User: An arginine on one of the target's helices sits amid small, mostly uncharged residues, with loops alongside. The target is an unannotated protein from Klenkia terrae, possibly just one domain of it, and the binder is a nanobody.

Target: MPAEPVTTEQDCPYLDTAFVEDTVGQQTPTVTTTGIPGGPPPGCTFAKPNGEPALTVEITQAADGVAARTAAVERVAGIGGTAVTDIADGGGIAVGTSQTVLAVADGTLVVVVTVNQESSLQAREITQTVVAAV

Starting binder: EVKLVESGGGLVQPGGSLRLSCAASGSTSIIAIMGWYRQTPGKQRDLVADILINGKAAYGDSVKGRFTISRDNTKNTVYLQMNSLKPEDTAVYYCYGEGDNLGKYWGQGTQVTVSS

Backbone model:
């Protein structure tokens, strides 16, 4: 049986809050992590003063590298995504009017970055920073 | 219309090798992701290996170390070198591609049989 994820208000272990605020141009006073102790790096949520997320990072473990890339592509394929082949082990990006979702494989990890804006630049910069740290 | 055409399947003894090829035609751009699925009777297709336009490859655990995927972007062609073949590698192998819009393309399949 998989252990239950734990959500904690604390700094994200792989993203500096000042860097996030500068990149997305929004104040994010509340940071929470969600993860399984001893498992892959936790997900992180950077919330605005009104409680809504400005940035969410999800990290999950896939069975192997092909499963990770497949999951990354499938995360965005149904919402108008296009291929990303130049970050980590690849995946896709969907740029919407109210949010951008970028998903990539990094080894056997699936990294999903959601920003609350129409910005491939923000999503790409955050994703590149996450992949470099995890 | 993009068409994927496989070649190179056949019958081989355990421990042998085969090389599959798959050429994409009808595309004006290089396909972002190319790879191979395989299917045994009564099972869903399993992703064997895939390779990005920049040459970065990924493999399923059951073939890692035995199979090598590569591509020639000038020919829009993907290859699968299968070494140390086992009877459990017996399957229909399907060429697979995903374009920039993540549209999926499938070949018609080529039979690989590994038996004594």
């Amino acid at each position: 049986m998989p252990a239950e994820p734990v959500t904690t208000e604390q700094d994200c272990p792989y993203l500096d809050t000042a860097f996030v605020e500068d990149t997305v141009g929004q104040q994010t006073p509340t940071v929470t992590t969600t993860g399984i102790p001893g498992g892959p790096p936790p997900g992180c949520t950077f919330a605005k003063p009104n409680g809504e997320p400005a940035l969410t990072v999800e990290i999950t473990q896939a069975a192997d590298g092909v499963a990770a890339r497949t999951a990354a592509v499938e995360r965005v394929a149904g919402i108008g995504g296009t291929a990303v082949t130049d970050i980590a082990d690849g995946g896709g990006i969907a740029v919407g009017t109210s949010q951008t979702v970028l998903a990539v494989a990094d080894g056997t990890l699936v990294v999903v970055v959601t920003v609350n804006q129409e910005s491939s630049l923000q999503a790409r910069e955050i994703t590149q920073t996450v992949v470099a740290a995890v | 219309e993009v068409k994927l055409v496989e070649s190179g399947g056949g019958l081989v003894q355990p421990g042998g090798s085969l090389r599959l090829s798959c050429a994409a035609s009808g595309s004006t751009s290089i396909i972002a992701i190319m790879g191979w699925y395989r299917q045994t009777p009564g099972k869903q297709r399993d992703l064997v290996a895939d390779i990005l336009i920049n040459g970065k490859a990924a493999y399923g655990d059951s073939v890692k170390g035995r199979f090598t995927i590569s591509r020639d972007n000038t020919k829009n062609t993907v290859y699968l070198q299968m070494n140390s073949l086992k009877p459990e590698d017996t399957a229909v192998y399907y060429c697979y591609g995903e374009g920039d819009n993540l549209g999926k393309y499938w070949g018609q399949g080529t039979q690989v049989t590994v038996s004594s």

How does the binder meet this site?

Reply: The structures and effects here come from a prediction model, so real binding may differ. With both chains numbered sequentially, rather than by an antibody scheme, that arginine is the target's R69. The binder's CDR2 lies against it and the loop around target T85, while CDR3 reaches target V73 and A83.

User: Does L102G in the binder affect binding?

Reply: It seems to: predicted binding weakens sharply. In CDR3, L102 nestles between the target's helix residues V73 and A77 and loop residues G81, T82 and A83. Glycine has no side chain to fill that space, which probably explains why the design cannot be placed reliably.

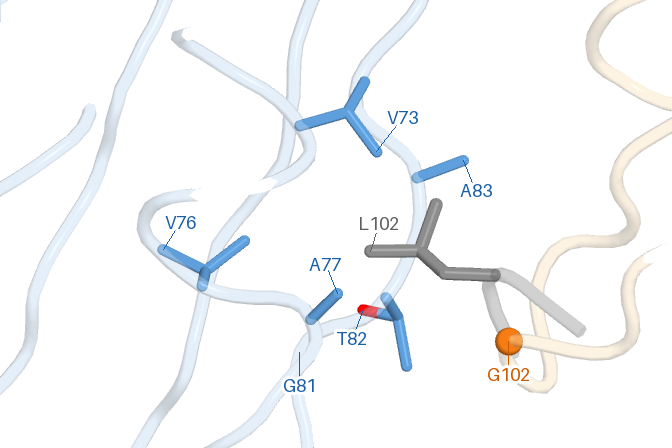
L102G overlaid on the earlier pose near target V73, A77 and A83, with the old side chain gray, the new residue orange and the target blue. Here and below, any dashes link polar atoms that lie close in one sampled model; the discussion ignores those that don't recur across predictions.

User: Give me a call on A32R with L52A: keep, cut or indifferent?

Reply: Cut; predicted binding is far worse, and the pose becomes uncertain. In CDR2, L52 rests against target R69 and T85, while A32 in CDR1 grazes target A83 and T85. Shrinking the leucine may leave a gap, or the arginine may crowd the loop.

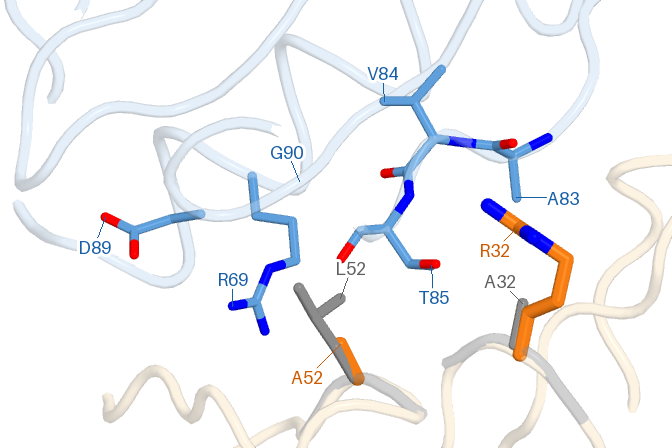
L52A and A32R overlaid on the earlier pose, near target R69, A83 and T85.

User: Imagine the starting binder with only K56R. How would its affinity compare?

Reply: Predicted affinity is about the same, so the lead stands. Both residues at this CDR2 position form a salt bridge with target D89 and hydrogen bonds with R69 and the A88 backbone. Arginine keeps the positive charge and adds contact with A88 and D89, without evident benefit.

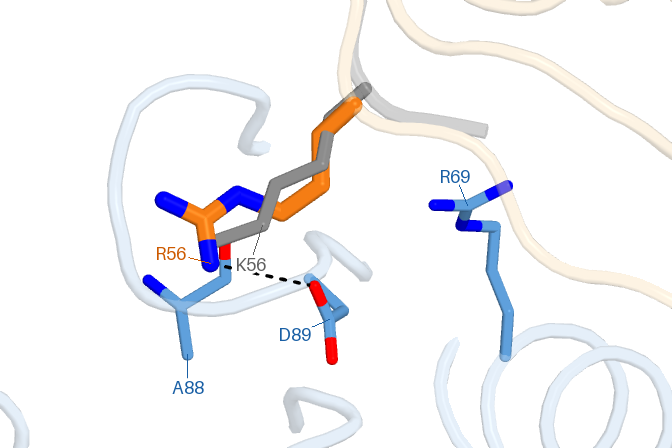
K56R beside target R69, A88 and D89.

User: Do D50G and Y59N together change binding?

Reply: They appear to weaken it greatly, leaving no dependable pose. Both are in CDR2, where D50 forms a salt bridge with target R69 and Y59 only brushes D64, G65 and V66. Losing the charge pair is the likelier cause, though neither mutation is isolated.

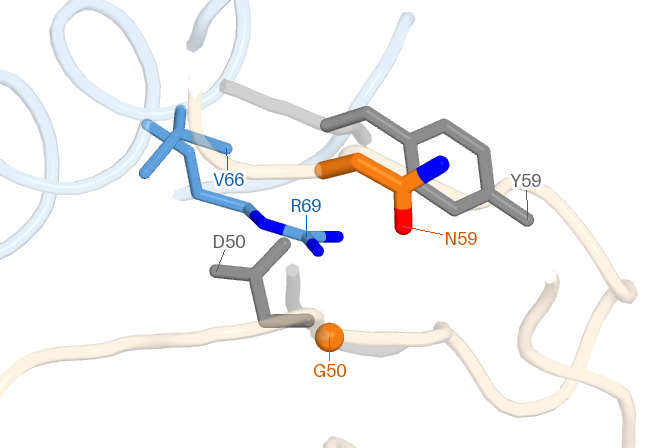
D50G and Y59N near target V66 and R69.

User: What's your call on D50S, I51L and L102I?

Reply: Cut; predicted binding is much poorer, and the placement is unresolved. Serine cannot supply D50's negative charge to target R69. Isoleucine branches nearer the backbone than leucine and may fit less well between target V73 and A83. Binder I51 only skims R69 in the lead, but any of these mutations could contribute.

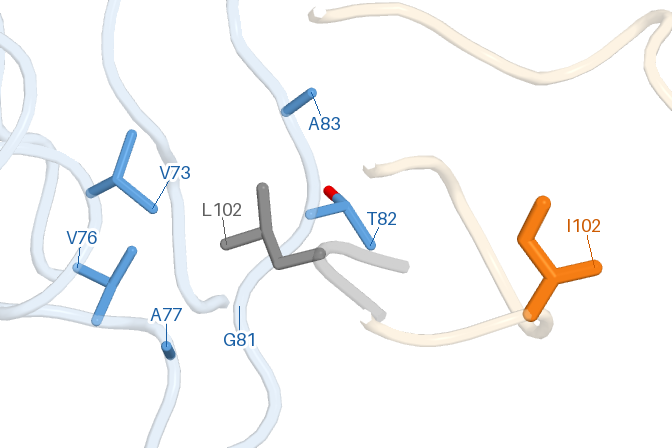
L102I overlaid on the earlier pose, near target V73, A77 and A83.

User: How would a version with L52G and A57L compare?

Reply: Its expected affinity is far lower, with no trustworthy pose. Glycine removes the side chain lying against target R69 and T85, while leucine adds bulk at a CDR2 position that only grazes R69. The result echoes the design containing L52A, though both include another mutation.

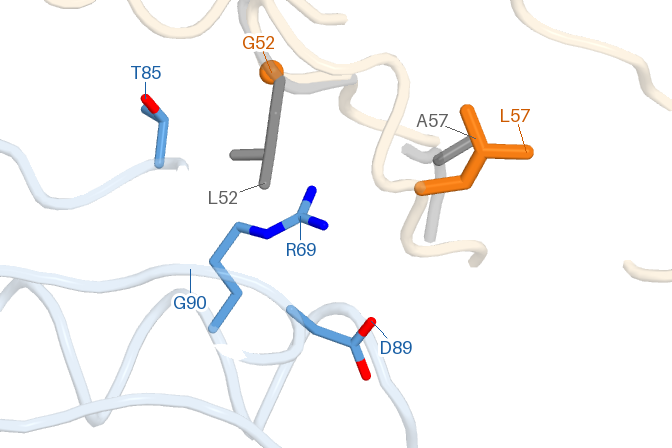
L52G and A57L overlaid on the earlier pose, near target R69, T85 and D89.

User: Tell me whether I51A, N54D and Y59G, all in CDR2, affect binding.

Reply: They seem to: predicted binding weakens. N54 hydrogen-bonds to the target's T85 backbone, and aspartate loses that bond, perhaps because it lacks the amide donor. Positions 51 and 59 stay peripheral, while the backbone hydrogen bond between binder K56 and target R69 disappears. New contact between binder D61 and target D64, and a salt bridge from binder K104 to target E74, do not compensate.

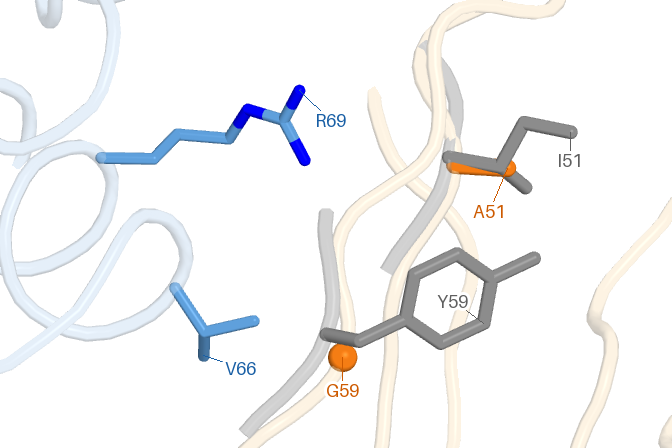
Y59G and I51A near target V66 and R69.

User: Keep or cut K56R, A57P and N101D?

Reply: Keep; predicted binding improves greatly, and this design becomes the current lead. R56 again lies against target A88 and D89, and binder D61 gains contact with target D64. P57 only brushes target R69, as D101 in CDR3 does G81. Since K56R alone is neutral, the gain presumably needs at least one of the others. Proline may stiffen CDR2 in a useful shape, but the contacts don't settle it.

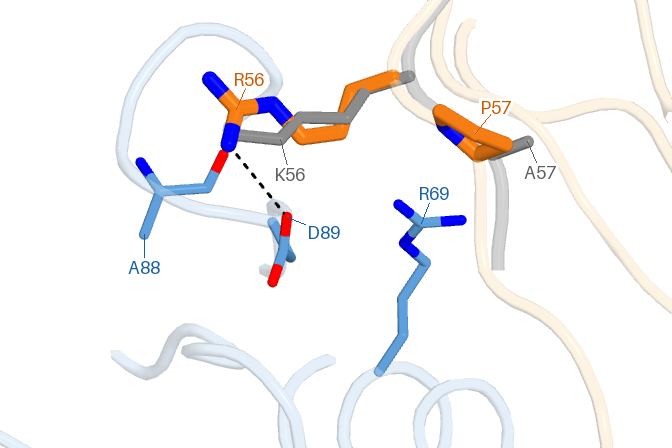
K56R and A57P beside target R69, A88 and D89.

User: Suppose the current lead carries D50W. What happens to affinity?

Reply: It is predicted to fall steeply, and the pose is no longer reliable. D50 meets target R69 through both a salt bridge and a backbone hydrogen bond. Tryptophan is bulky and uncharged. Together with the glycine and serine designs, this suggests that R69 favors a compact acidic partner.

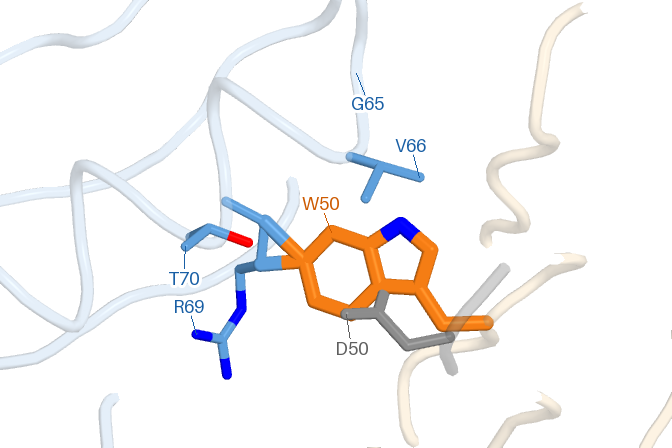
D50W near target V66, R69 and T70.

User: Do P57L and D100S make a difference?

Reply: Apparently a large one: predicted binding drops. In CDR3, serine preserves D100's backbone-to-backbone hydrogen bond with target A83. Leucine at 57 makes no lasting target contact, binder D50 and R56 lose their backbone hydrogen bonds with target R69, and R56 fits less closely against D89. Those losses point toward a disturbed CDR2, without clearing D100S.

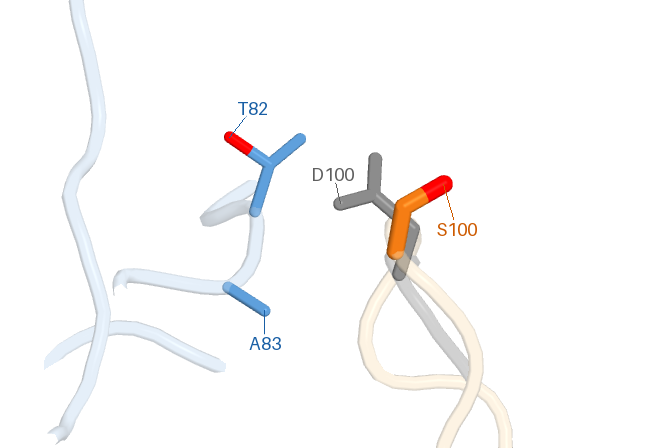
D100S beside target T82 and A83.

User: Your call on I33N, L52F and Y59M?

Reply: Cut; modelled binding is far worse, with no settled placement. In the current lead, L52 fits among target R69, T85, D89 and G90, where a phenyl ring may be too large. I33 in CDR1 lightly touches target R69 and V73, and Y59 skirts V66, so their replacement could also matter.

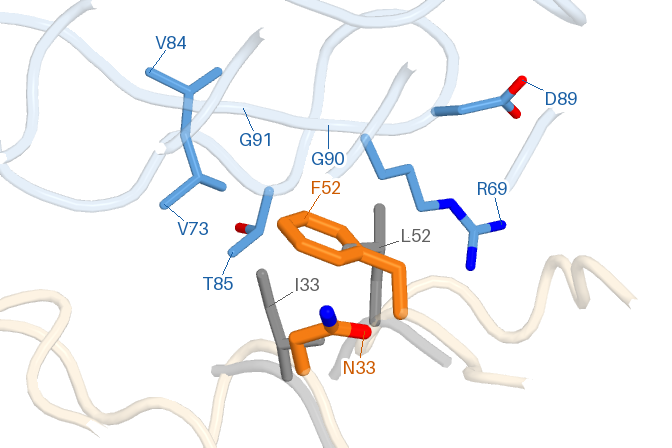
L52F and I33N near target R69, V73, T85 and D89.

User: Picture the current lead with P57A and Y59K. How does it compare?

Reply: Predicted affinity is much lower. Alanine grazes target R69 just as proline does, and lysine retains only a faint contact with V66. Such small changes explain little. The result fits a role for proline in shaping CDR2, but losing the tyrosine could be responsible too.

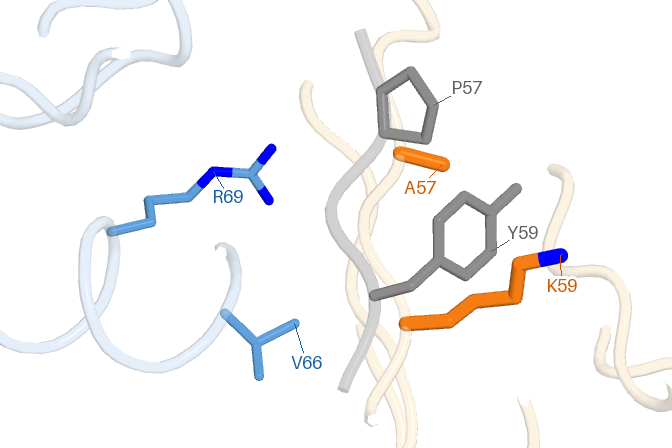
Y59K and P57A near target V66 and R69.

User: Does S29D affect binding?

Reply: It seems to: predicted binding improves, making this the current lead. Neither residue at this CDR1 position touches the target consistently, and binder D50 even loses some close contact with target R69. The contacts don't explain the gain.

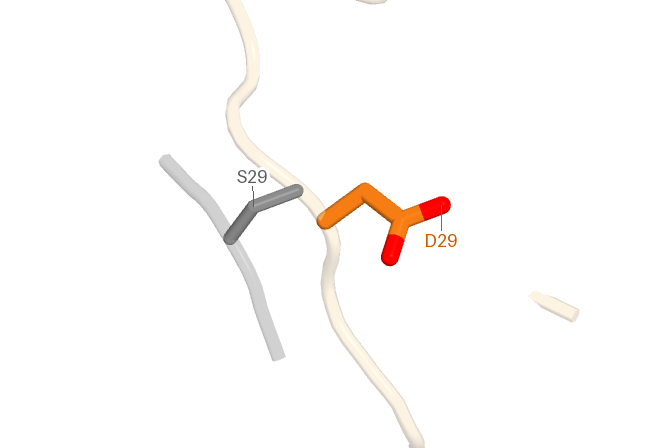
S29D, with no target residue close enough to draw.

User: Keep, cut or indifferent on A32N?

Reply: Cut; predicted binding worsens greatly. Asparagine presses against target A83 and T85, which alanine only brushes. Binder D50 regains close contact with target R69 but loses their backbone hydrogen bond. The larger polar side chain may nudge the binder out of position, so extra contact need not help.

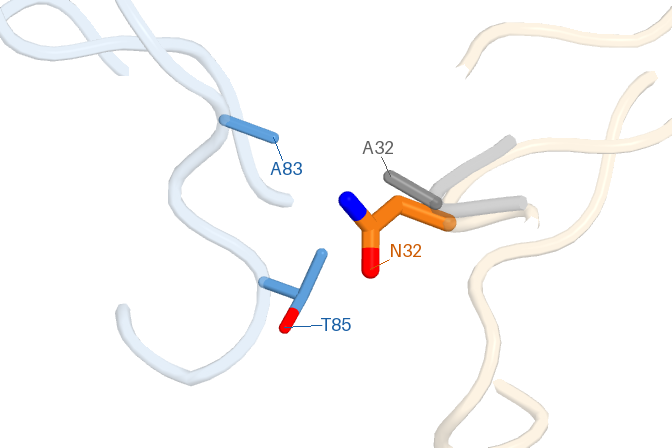
A32N beside target A83 and T85.

User: And how would affinity compare with only L52D added to the current lead?

Reply: It is expected to be far lower, and the pose becomes doubtful. L52 lies against target R69, T85 and D89. Aspartate might look like a partner for R69, but it gives up nonpolar surface and brings negative charge near D89. Like the alanine, glycine and phenylalanine designs, this suggests leucine's size and greasy character suit the spot.

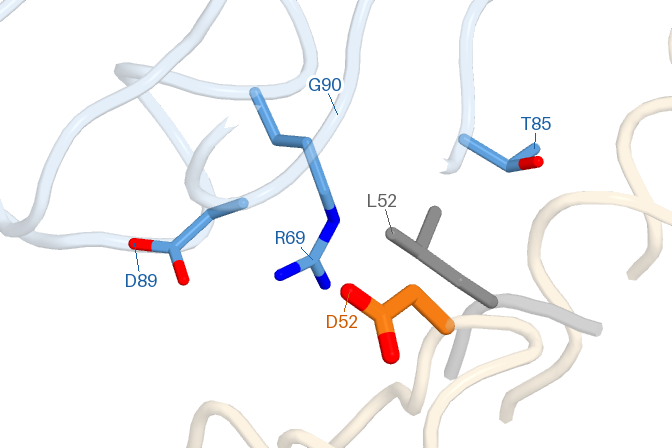
L52D near target R69, T85, D89 and G90.

User: Tell me whether I30S with E98L changes binding.

Reply: It appears to: predicted binding strengthens, and this becomes the current lead. In CDR3, leucine settles against target V73, which glutamate hardly reaches. Binder I33 also gains contact with target R69, L52 with G90, and L102 with V76. Position 30 in CDR1 has no lasting target contact either way. Pairing leucine with valine is a plausible explanation, though I30S may contribute.

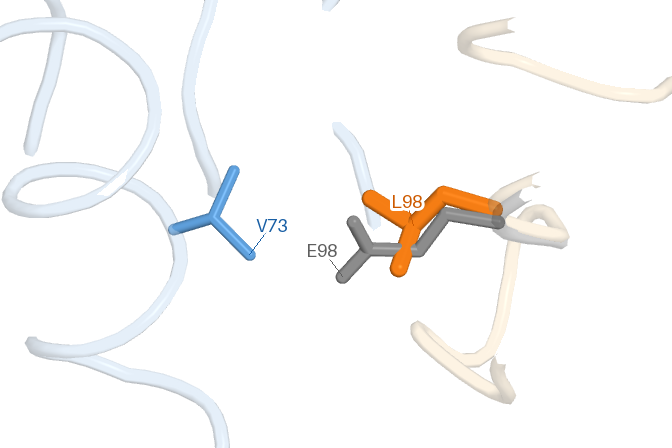
E98L beside target V73.

User: What's the call on A32D with N54D?

Reply: Cut; predicted binding is far weaker. D32 presses on target A83, and D54 again loses the hydrogen bond to the T85 backbone. Binder D50 loses its backbone hydrogen bond with target R69, and L52 slips from T85 and D89. Binder L47, D50 and R56 gain contacts with target T70, V66 and T85 respectively, suggesting a shifted fit that either mutation could cause.

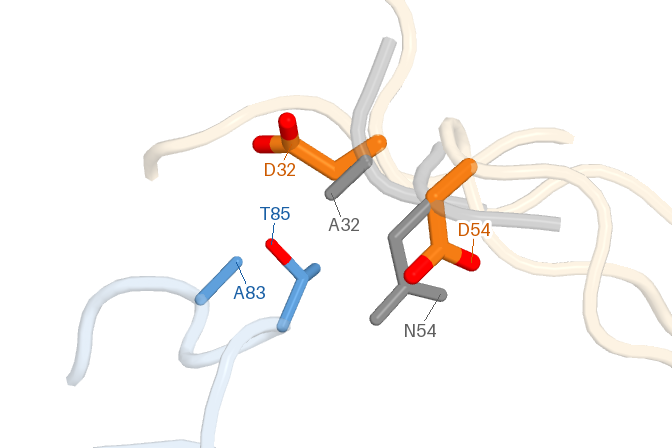
A32D and N54D near target A83 and T85.

User: Which design comes out best overall?

Reply: The one carrying S29D, I30S, K56R, A57P, E98L and N101D. It is predicted to bind far better than the start, with a confidently modelled interface.

Final binder: EVKLVESGGGLVQPGGSLRLSCAASGSTDSIAIMGWYRQTPGKQRDLVADILINGRPAYGDSVKGRFTISRDNTKNTVYLQMNSLKPEDTAVYYCYGLGDDLGKYWGQGTQVTVSS

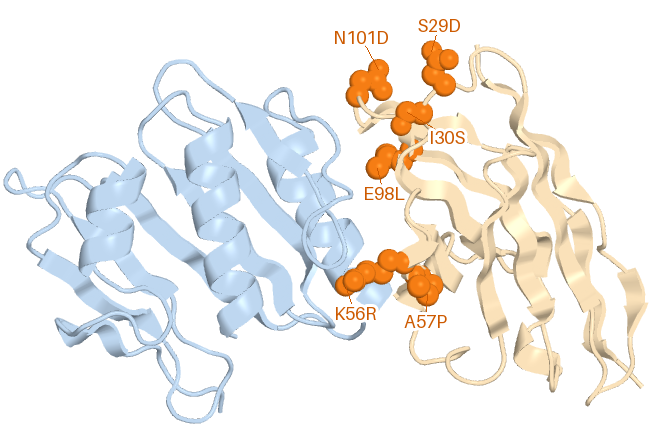
The whole final complex, with the target pale blue, the binder pale orange and side chains that differ from the start as orange spheres.

User: What does this target want from a binder?

Reply: The predictions favor a compact acid at binder position 50 for target R69, leucine at 52 between R69 and T85, and leucine at 102 between the target's helix and its G81 to A83 loop. Single mutations support each of these, as they do a small alanine at 32.

Lysine or arginine at binder position 56 pairs with target D89. Less certain, because they come from combined mutations, are asparagine at 54 for the target's T85 backbone, proline at 57, and leucine at 98 against target V73. Binder D100 holds target A83 through its backbone, L47 and A58 cover target V66, and D29 is favored for unclear reasons.

The predictions argue against stripping the side chain from binder position 102, putting charge at 52, replacing the acid at 50, or crowding 32 with larger polar residues.